# Tuning an antibody against a helix-turn-helix protein

The target is a DNA-binding helix-turn-helix protein from Anaerococcus, or possibly one domain of it. The site spans helices and adjoining loops, where hydrophobic side chains lie beside charged ones.

Target sequence: MIVIADNNIRVLRAMKNVSQKELAKAVGVSQQTISTAENTSRMSLTTAKKIADYFDVKIDDIFLNKNTILNVNN

Starting antibody Fv: VH: EVQLVQSGAEVKKPGESLKISCKGSGYNFTKKYIGWVRQMPGKGLEWMGIIDPGLSNTRYSPSFQGQVTISADKSITTAYLQWSSLKASDTAMYYCARASISRLFAFDYWGQGTLVTVSS VL: DIVMTQTPLSSPVTLGQPASISCRSSQSLELLLGYYALSWLQQRPGQPPRLLIYKASERFSGVPDRFSGSGAGTDFTLKISRVEAEDVGVYYCMQSAQYPFTFGGGTKVEIK

Computed backbone of the complex, before any changes:
Amino acid sequence: MIVIADNNIRVLRAMKNVSQKELAKAVGVSQQTISTAENTSRMSLTTAKKIADYFDVKIDDIFLNKNTILNVNN
Amino acid sequence: EVQLVQSGAEVKKPGESLKISCKGSGYNFTKKYIGWVRQMPGKGLEWMGIIDPGLSNTRYSPSFQGQVTISADKSITTAYLQWSSLKASDTAMYYCARASISRLFAFDYWGQGTLVTVSS
Amino acid sequence: DIVMTQTPLSSPVTLGQPASISCRSSQSLELLLGYYALSWLQQRPGQPPRLLIYKASERFSGVPDRFSGSGAGTDFTLKISRVEAEDVGVYYCMQSAQYPFTFGGGTKVEIK
Repeated sequence: MIVIADNNIRVLRAMKNVSQKELAKAVGVSQQTISTAENTSRMSLTTAKKIADYFDVKIDDIFLNKNTILNVNN
Repeated sequence: EVQLVQSGAEVKKPGESLKISCKGSGYNFTKKYIGWVRQMPGKGLEWMGIIDPGLSNTRYSPSFQGQVTISADKSITTAYLQWSSLKASDTAMYYCARASISRLFAFDYWGQGTLVTVSS
Repeated sequence: DIVMTQTPLSSPVTLGQPASISCRSSQSLELLLGYYALSWLQQRPGQPPRLLIYKASERFSGVPDRFSGSGAGTDFTLKISRVEAEDVGVYYCMQSAQYPFTFGGGTKVEIK
């Protein structure tokens, strides 16, 4: 079974009406760092925490981890 | 304790301007959204628009775009709903309500309402 | 715009009996994967609305457990397991998945 872990960064940006560039500036990383995180879900824990704090959400709200906890990090 | 306290009832004539307020307390005002909801006498709820006070950006329902102005002053934790020229059809109860991204914009706390009566 | 259709329009209920309110949306309310931007509000006579349920099934703080929400996609239900006198009022569903946010037409719950 393939579990595709995606993330909600694009949706959260749309909800707050901010661009990748604006988000990058707000959290103190490059726009490429945001683009990579959004497209691949690869980011440091520090970056994930900064993004979550900016949107006033939990880190779990960034990652689509509701009931698909099995084998997410095999 | 989260509270939204609205300004008092208004009696106005057509063509007059009006600005009503919604003061939030008990939470970080710039971390949450404020929406405005109209309820005409005996009718249901209508979403008018929403503001992010931290970014000062707004979204309006198409039915209210250009008819009202939504604004906020974060220094006094207050949101506003404003008409430049009231119509008799603006007679209604107006509510402010708080929303958050984490609750997917559900309105979790509501003001007590401001009754606006516009009569010729 | 997403149209919210609420049934029934009126629900007279004997005290202590269950009530069930339906809300159907014209398109899916999934905003985050697996989470629906559907909430239920209660408006008692002469009072502002108050939040009961958000994310289709999450009970808001202070809401009695006789209130429950369920559903997914386009079909959602609010249930009151045993109606009490204080539950009289109008109930609204609201979608916040897409601007403009829209409400259902309301369901009046009353004691018969």

Every structure here, and the effect of every change, was computed rather than measured. Each step altered the incumbent, the best design so far, and its changes were kept only if they improved on it. Numbering is sequential along each chain. Antibody residues are marked heavy or light, and all others belong to the target.

## CDR-L1 and CDR-H3 around Met15

Step 1 combined heavy F105L with light L31W. Heavy Phe105 had rested on the target's Met15, and light Leu31 on Val11 and Met15. Introduced into the incumbent, the pair produced a large loss in predicted binding. No reliable pose emerged. Shrinking one side chain while enlarging the other may have spoiled the fit around Met15.

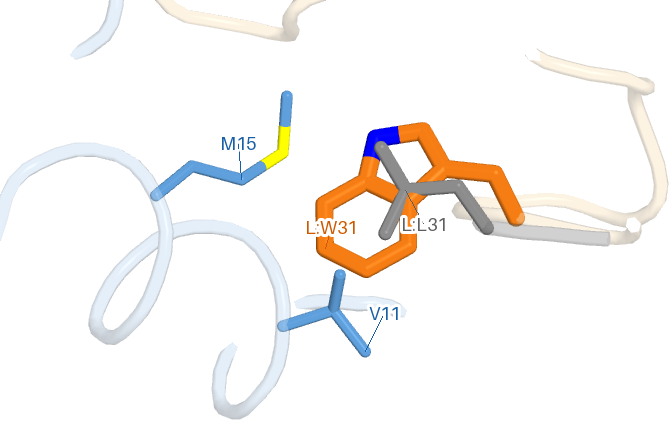
Light L31W overlaid on the earlier pose, with the old side chain gray, the new one orange, and target Val11 and Met15 blue. Throughout, dashed lines are the polar contacts of just the one model drawn; the text counts only contacts that most of the models share.

Step 2 made heavy Y33F, light L31E and light L32I. Heavy Tyr33 had grazed Met15 and Lys16, while the two leucines together covered Asn8, Val11 and Met15. With these changes included, the binder was predicted to fall far below the incumbent. Its placement was uncertain. A charged glutamate on a hydrophobic patch was a plausible cause, though never tested alone.

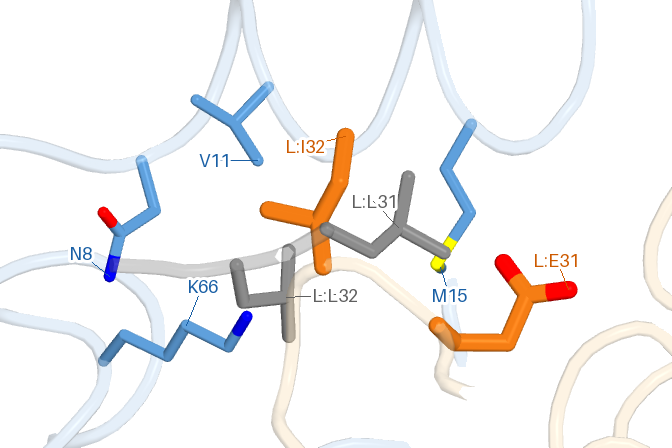
Light L32I and L31E beside target Asn8, Val11, Met15 and Lys66.

Step 3 tried light L33P, replacing a leucine that lay against Leu64. Against the incumbent, the variant lost heavily on predicted affinity and could not be placed confidently. Proline restricts the backbone and lacks an amide hydrogen, which this version of the loop may not have tolerated.

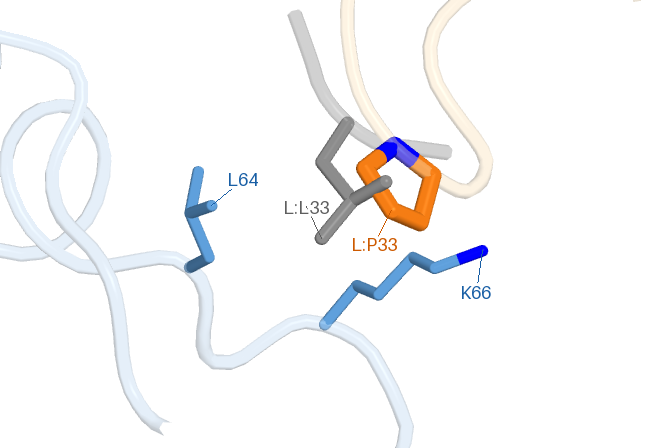
Light L33P overlaid on the earlier pose, near target Leu64 and Lys66.

Step 4 paired heavy I101W with heavy S102H. The isoleucine had touched Met15, Lys16 and Val57, and the serine Val57. Added to the incumbent, the changes lowered predicted binding. There was no dependable pose to inspect, but two larger rings may have crowded this surface.

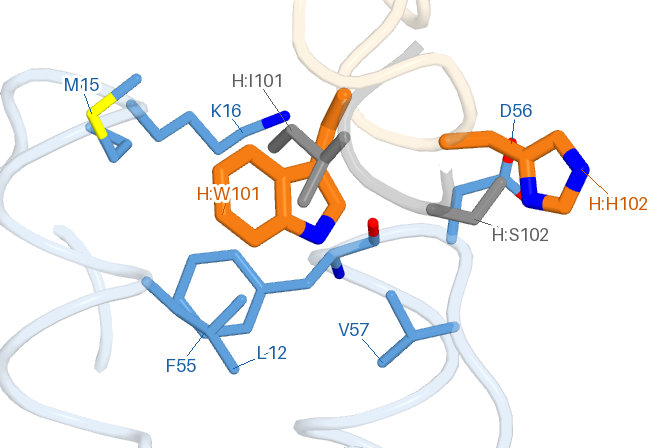
Heavy I101W and S102H with target Leu12, Met15, Lys16, Phe55, Asp56 and Val57.

## The surfaces at Lys16 and Asn8

Step 5 made heavy Y33D and heavy R103M. The tyrosine had only brushed Met15 and Lys16, and the arginine had no steady partner on the target. Carrying both, the binder was expected to outbind the incumbent, and it took over.

Heavy Asp33 formed a salt bridge with Lys16, while heavy Met103 made no lasting contact. Heavy Asn57 and heavy Arg59 gained hydrogen bonds to the backbones of Lys16 and Ala14, respectively, and heavy Ile101 traded Val57 for Leu12. The new polar contacts may have helped, but so might removing a positive charge.

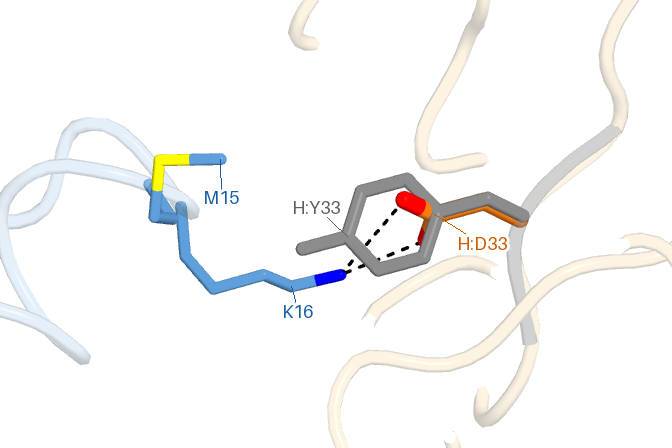
Heavy Y33D beside target Met15 and Lys16.

Step 6 brought light L32M and light L33Y. Light Leu32 had touched Asn8 and Val11, while light Leu33 by then lay on Asp6 and hydrogen-bonded to Asn8 through its backbone. Against the incumbent, this variant won on predicted affinity and was kept. The methionine met Asn8 and Leu12, the tyrosine covered Leu64, and heavy Leu55 reached Tyr54. Better hydrophobic packing was a likely reason, though neither change could take sole credit.

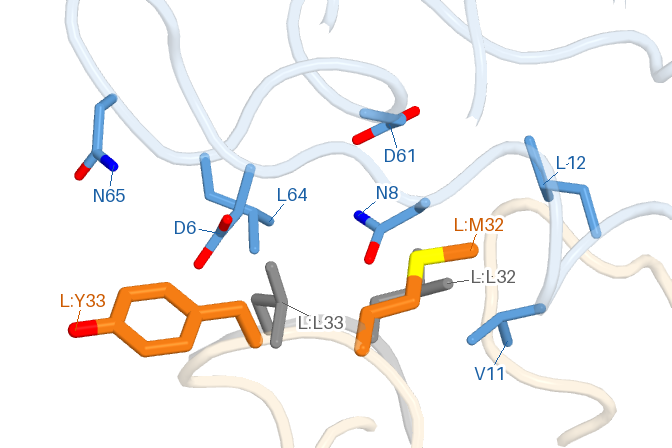
Light L33Y and L32M among target residues including Asp6, Asn8, Val11, Leu12 and Leu64.

## CDR-H3 and the light-chain loops

Step 7 tested heavy I101Y, where the isoleucine sat against Leu12, Lys16 and Phe55. Placed in the incumbent, it caused a large drop in modelled binding. No convincing pose remained, suggesting that this spot suited a compact aliphatic side chain better than an aromatic ring.

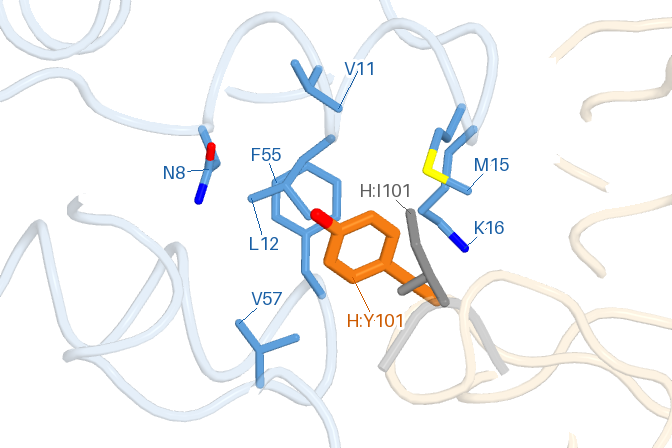
Heavy I101Y among target residues including Leu12, Met15, Lys16 and Phe55.

Step 8 made light A97K at an alanine that just skimmed Met15. With the lysine included, the binder was predicted to underperform the incumbent. The new side chain also only skimmed Met15, so the contacts did not explain the loss.

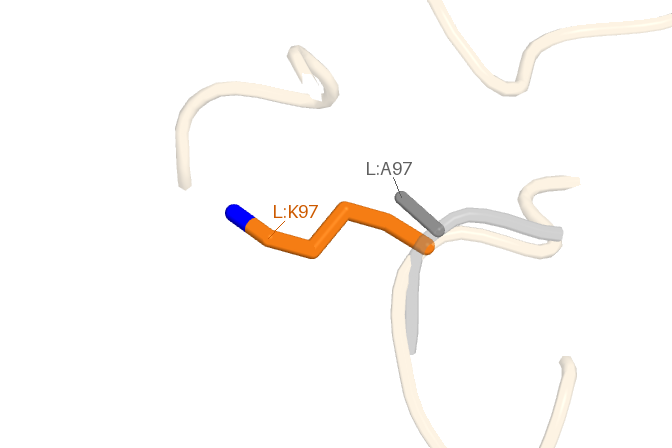
Light A97K, with no target residue near enough to draw.

Step 9 joined light M32I to light Y99L. The methionine had contacted Asn8 and Leu12, and the tyrosine had leaned on Met15 and hydrogen-bonded to its backbone. Against the incumbent, the variant lost badly on computed affinity.

The pose shifted, putting light Ile32 against Asp6, Asn7, Asn8 and Leu64. Light Leu99 still touched Met15 but lacked the hydrogen bond, light Leu31 left Met15, and the Asp56 salt bridge passed from heavy Lys32 to heavy Lys31. A looser hold on Met15 may have outweighed some extra packing on Lys16.

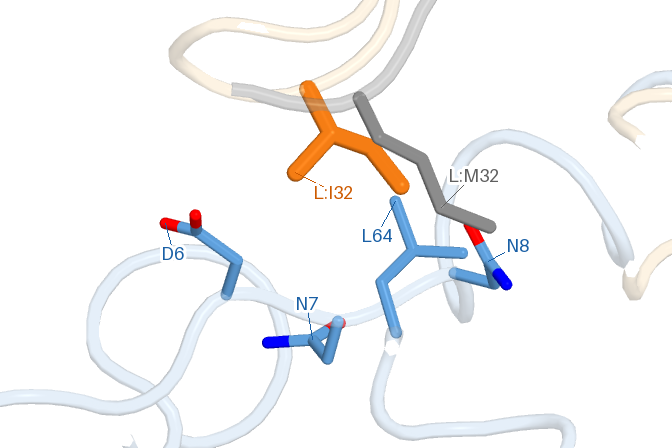
Light M32I near target Asp6, Asn7, Asn8 and Leu64, with the old binder overlaid on the new pose.

Step 10 combined heavy F105Y, light L31Y and light Y99E. All three old residues had contacted Met15, with the phenylalanine also on Lys16 and the leucine on Val11. Introduced into the incumbent, the trio sharply reduced predicted binding. The pose was unresolved, perhaps because two hydroxyls and a charge made Met15's surroundings too polar.

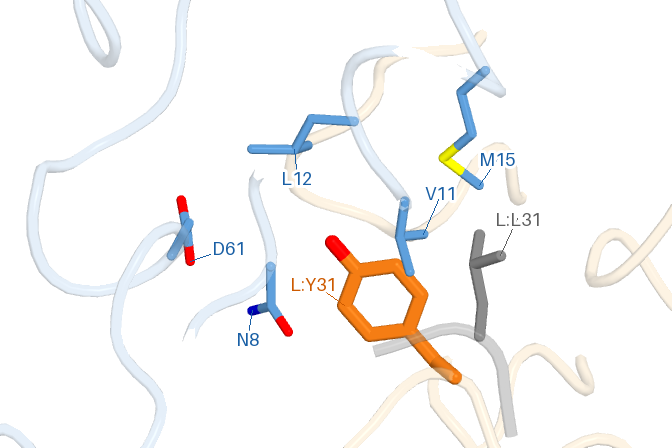
Light L31Y with target Asn8, Val11, Leu12, Met15 and Asp61.

## The heavy chain around Lys16

Step 11 made heavy D33F, replacing the aspartate that paired with Lys16. As long as this change was included, the binder was predicted to outbind the incumbent, so it was carried forward.

Heavy Phe33 only grazed Met15 and Lys16. The hydrogen bonds gained in step 5 disappeared, as did the Tyr54 contact, but heavy Ile101 regained Met15 and Val57. That repacking may have been worth more than the lost salt bridge. The result also suggested that heavy Phe33 had not been the trouble in step 2.

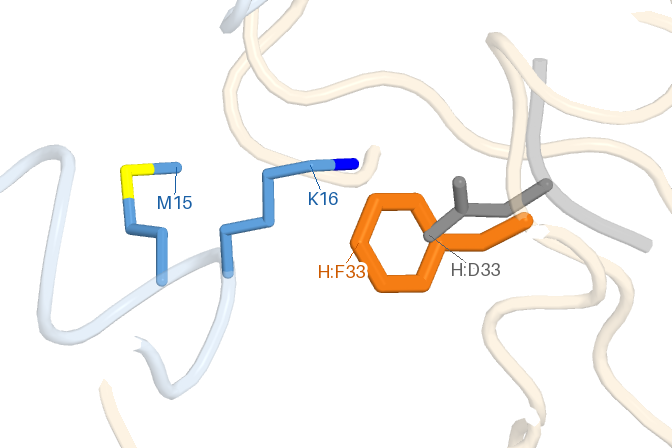
Heavy D33F beside target Met15 and Lys16.

Step 12 tried heavy I101E, at the isoleucine now lying on Met15, Lys16 and Val57. Against the incumbent, it lost by a wide margin on predicted affinity. The antibody took a different pose, with the glutamate touching Val11 and forming a salt bridge with Arg10. The original, largely hydrophobic spot probably could not accommodate a carboxylate.

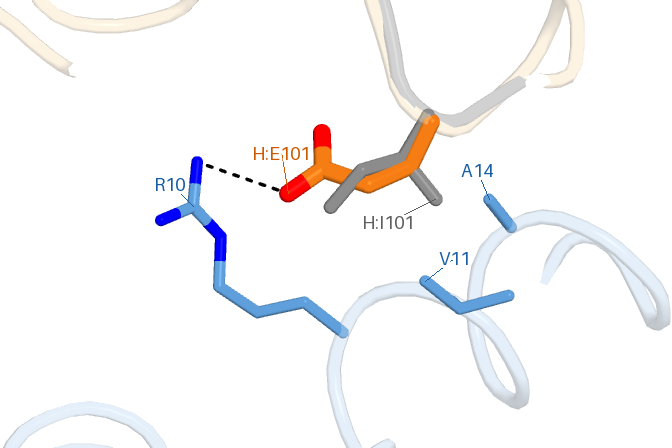
Heavy I101E near target Arg10, Val11 and Ala14, with the old binder overlaid on the new pose.

Step 13 made heavy K31H, F33Y and L55M. The lysine had hydrogen-bonded to Asp53's backbone and touched Asp56, the phenylalanine had grazed Met15 and Lys16, and the leucine had rested on Lys16. Built into the incumbent, these produced a large loss in expected binding. No trustworthy pose showed why, though disturbing contacts at both Asp53 and Lys16 could have been responsible.

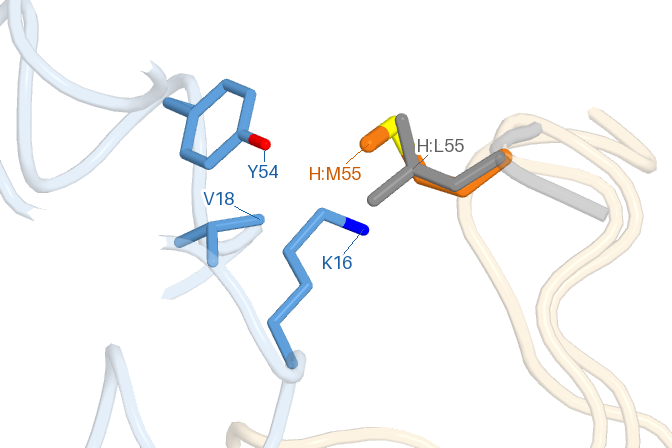
Heavy L55M with target Lys16, Val18 and Tyr54.

## CDR-H2 and CDR-L1 at the flanks

Step 14 combined heavy N57R, light Y33P and light Y35S. The old contacts were all faint: heavy Asn57 with Lys16 and Asn17, light Tyr33 with Asn8 and Lys66, and light Tyr35 with Asn65. With all three included, the binder was predicted to outbind the incumbent, and replaced it.

Heavy Arg57 hydrogen-bonded to Asn17's backbone and formed a salt bridge with Glu22. Light Pro33 settled on Leu64, light Ser35 had no steady contact, and heavy Leu104 joined the group around Met15. Arginine's reach and charge plausibly helped, though its effect was not isolated. The proline that had been costly in step 3 was tolerated here, perhaps because its neighbours had changed.

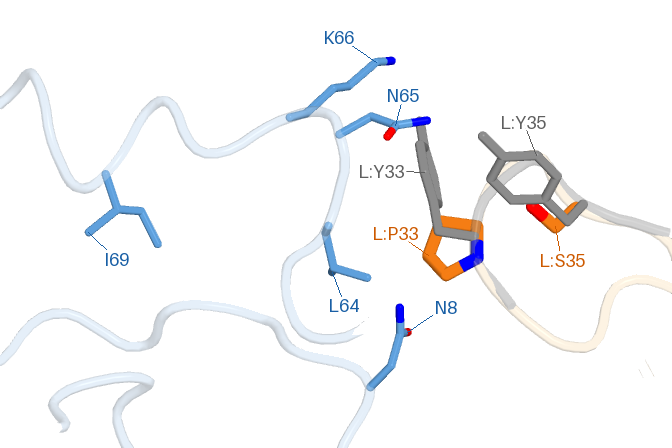
Light Y33P and Y35S near target Asn8, Leu64, Asn65, Lys66 and Ile69.

Step 15 paired heavy D52Q with heavy L55Y. The aspartate had formed a salt bridge with Lys16, and the leucine had lain against the same residue. Against the incumbent, the variant lost heavily on modelled affinity and had no clear pose. Removing the charge while adding bulk probably upset the fit around Lys16.

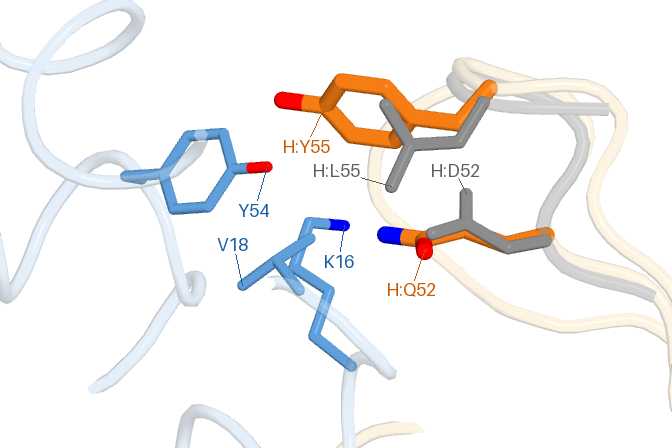
Heavy L55Y and D52Q overlaid on the earlier pose, near target Lys16, Val18 and Tyr54.

## The whole interface

The best design came from step 14, and its predicted binding was far better than the start's, with moderate confidence in the interface. It carried heavy Y33F, N57R and R103M, and light L32M, L33P and Y35S.

Final sequence: VH: EVQLVQSGAEVKKPGESLKISCKGSGYNFTKKFIGWVRQMPGKGLEWMGIIDPGLSRTRYSPSFQGQVTISADKSITTAYLQWSSLKASDTAMYYCARASISMLFAFDYWGQGTLVTVSS VL: DIVMTQTPLSSPVTLGQPASISCRSSQSLELMPGSYALSWLQQRPGQPPRLLIYKASERFSGVPDRFSGSGAGTDFTLKISRVEAEDVGVYYCMQSAQYPFTFGGGTKVEIK

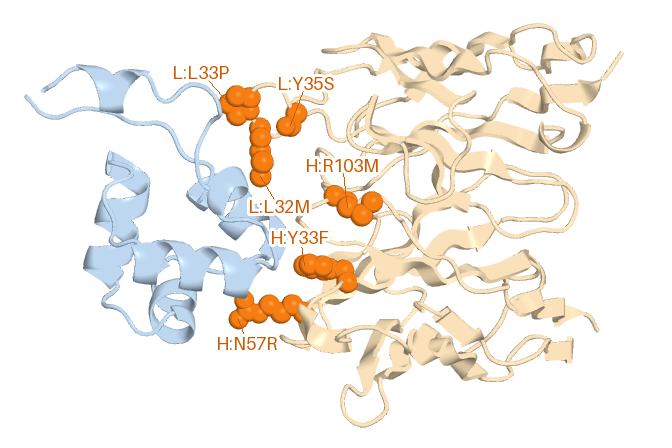
The final complex, with the target pale blue, the binder pale orange and side chains that differ from the start as orange spheres.

The predictions favored a hydrophobic collar around the target's Met15, built from heavy Ile101, heavy Leu104, heavy Phe105 and light Leu31. Heavy position 101 gave the clearest lesson, preferring isoleucine to either an aromatic ring or an acid. Light Met32 extended the packing over Asn8, Val11 and Leu12, and light Pro33 reached Leu64, although proline's acceptability depended on context.

Around that core, they favored matched charges: heavy Asp52 with Lys16, flanked by heavy Leu55, then heavy Lys32 with Asp56, and heavy Arg57 with Glu22. Heavy Lys31 added a hydrogen bond to Asp53's backbone. Not every salt bridge paid, since phenylalanine beat aspartate at heavy position 33. Mostly through grouped changes, the predictions also warned against adding bulk or polarity around Met15, and against disturbing the aspartate and leucine that held Lys16.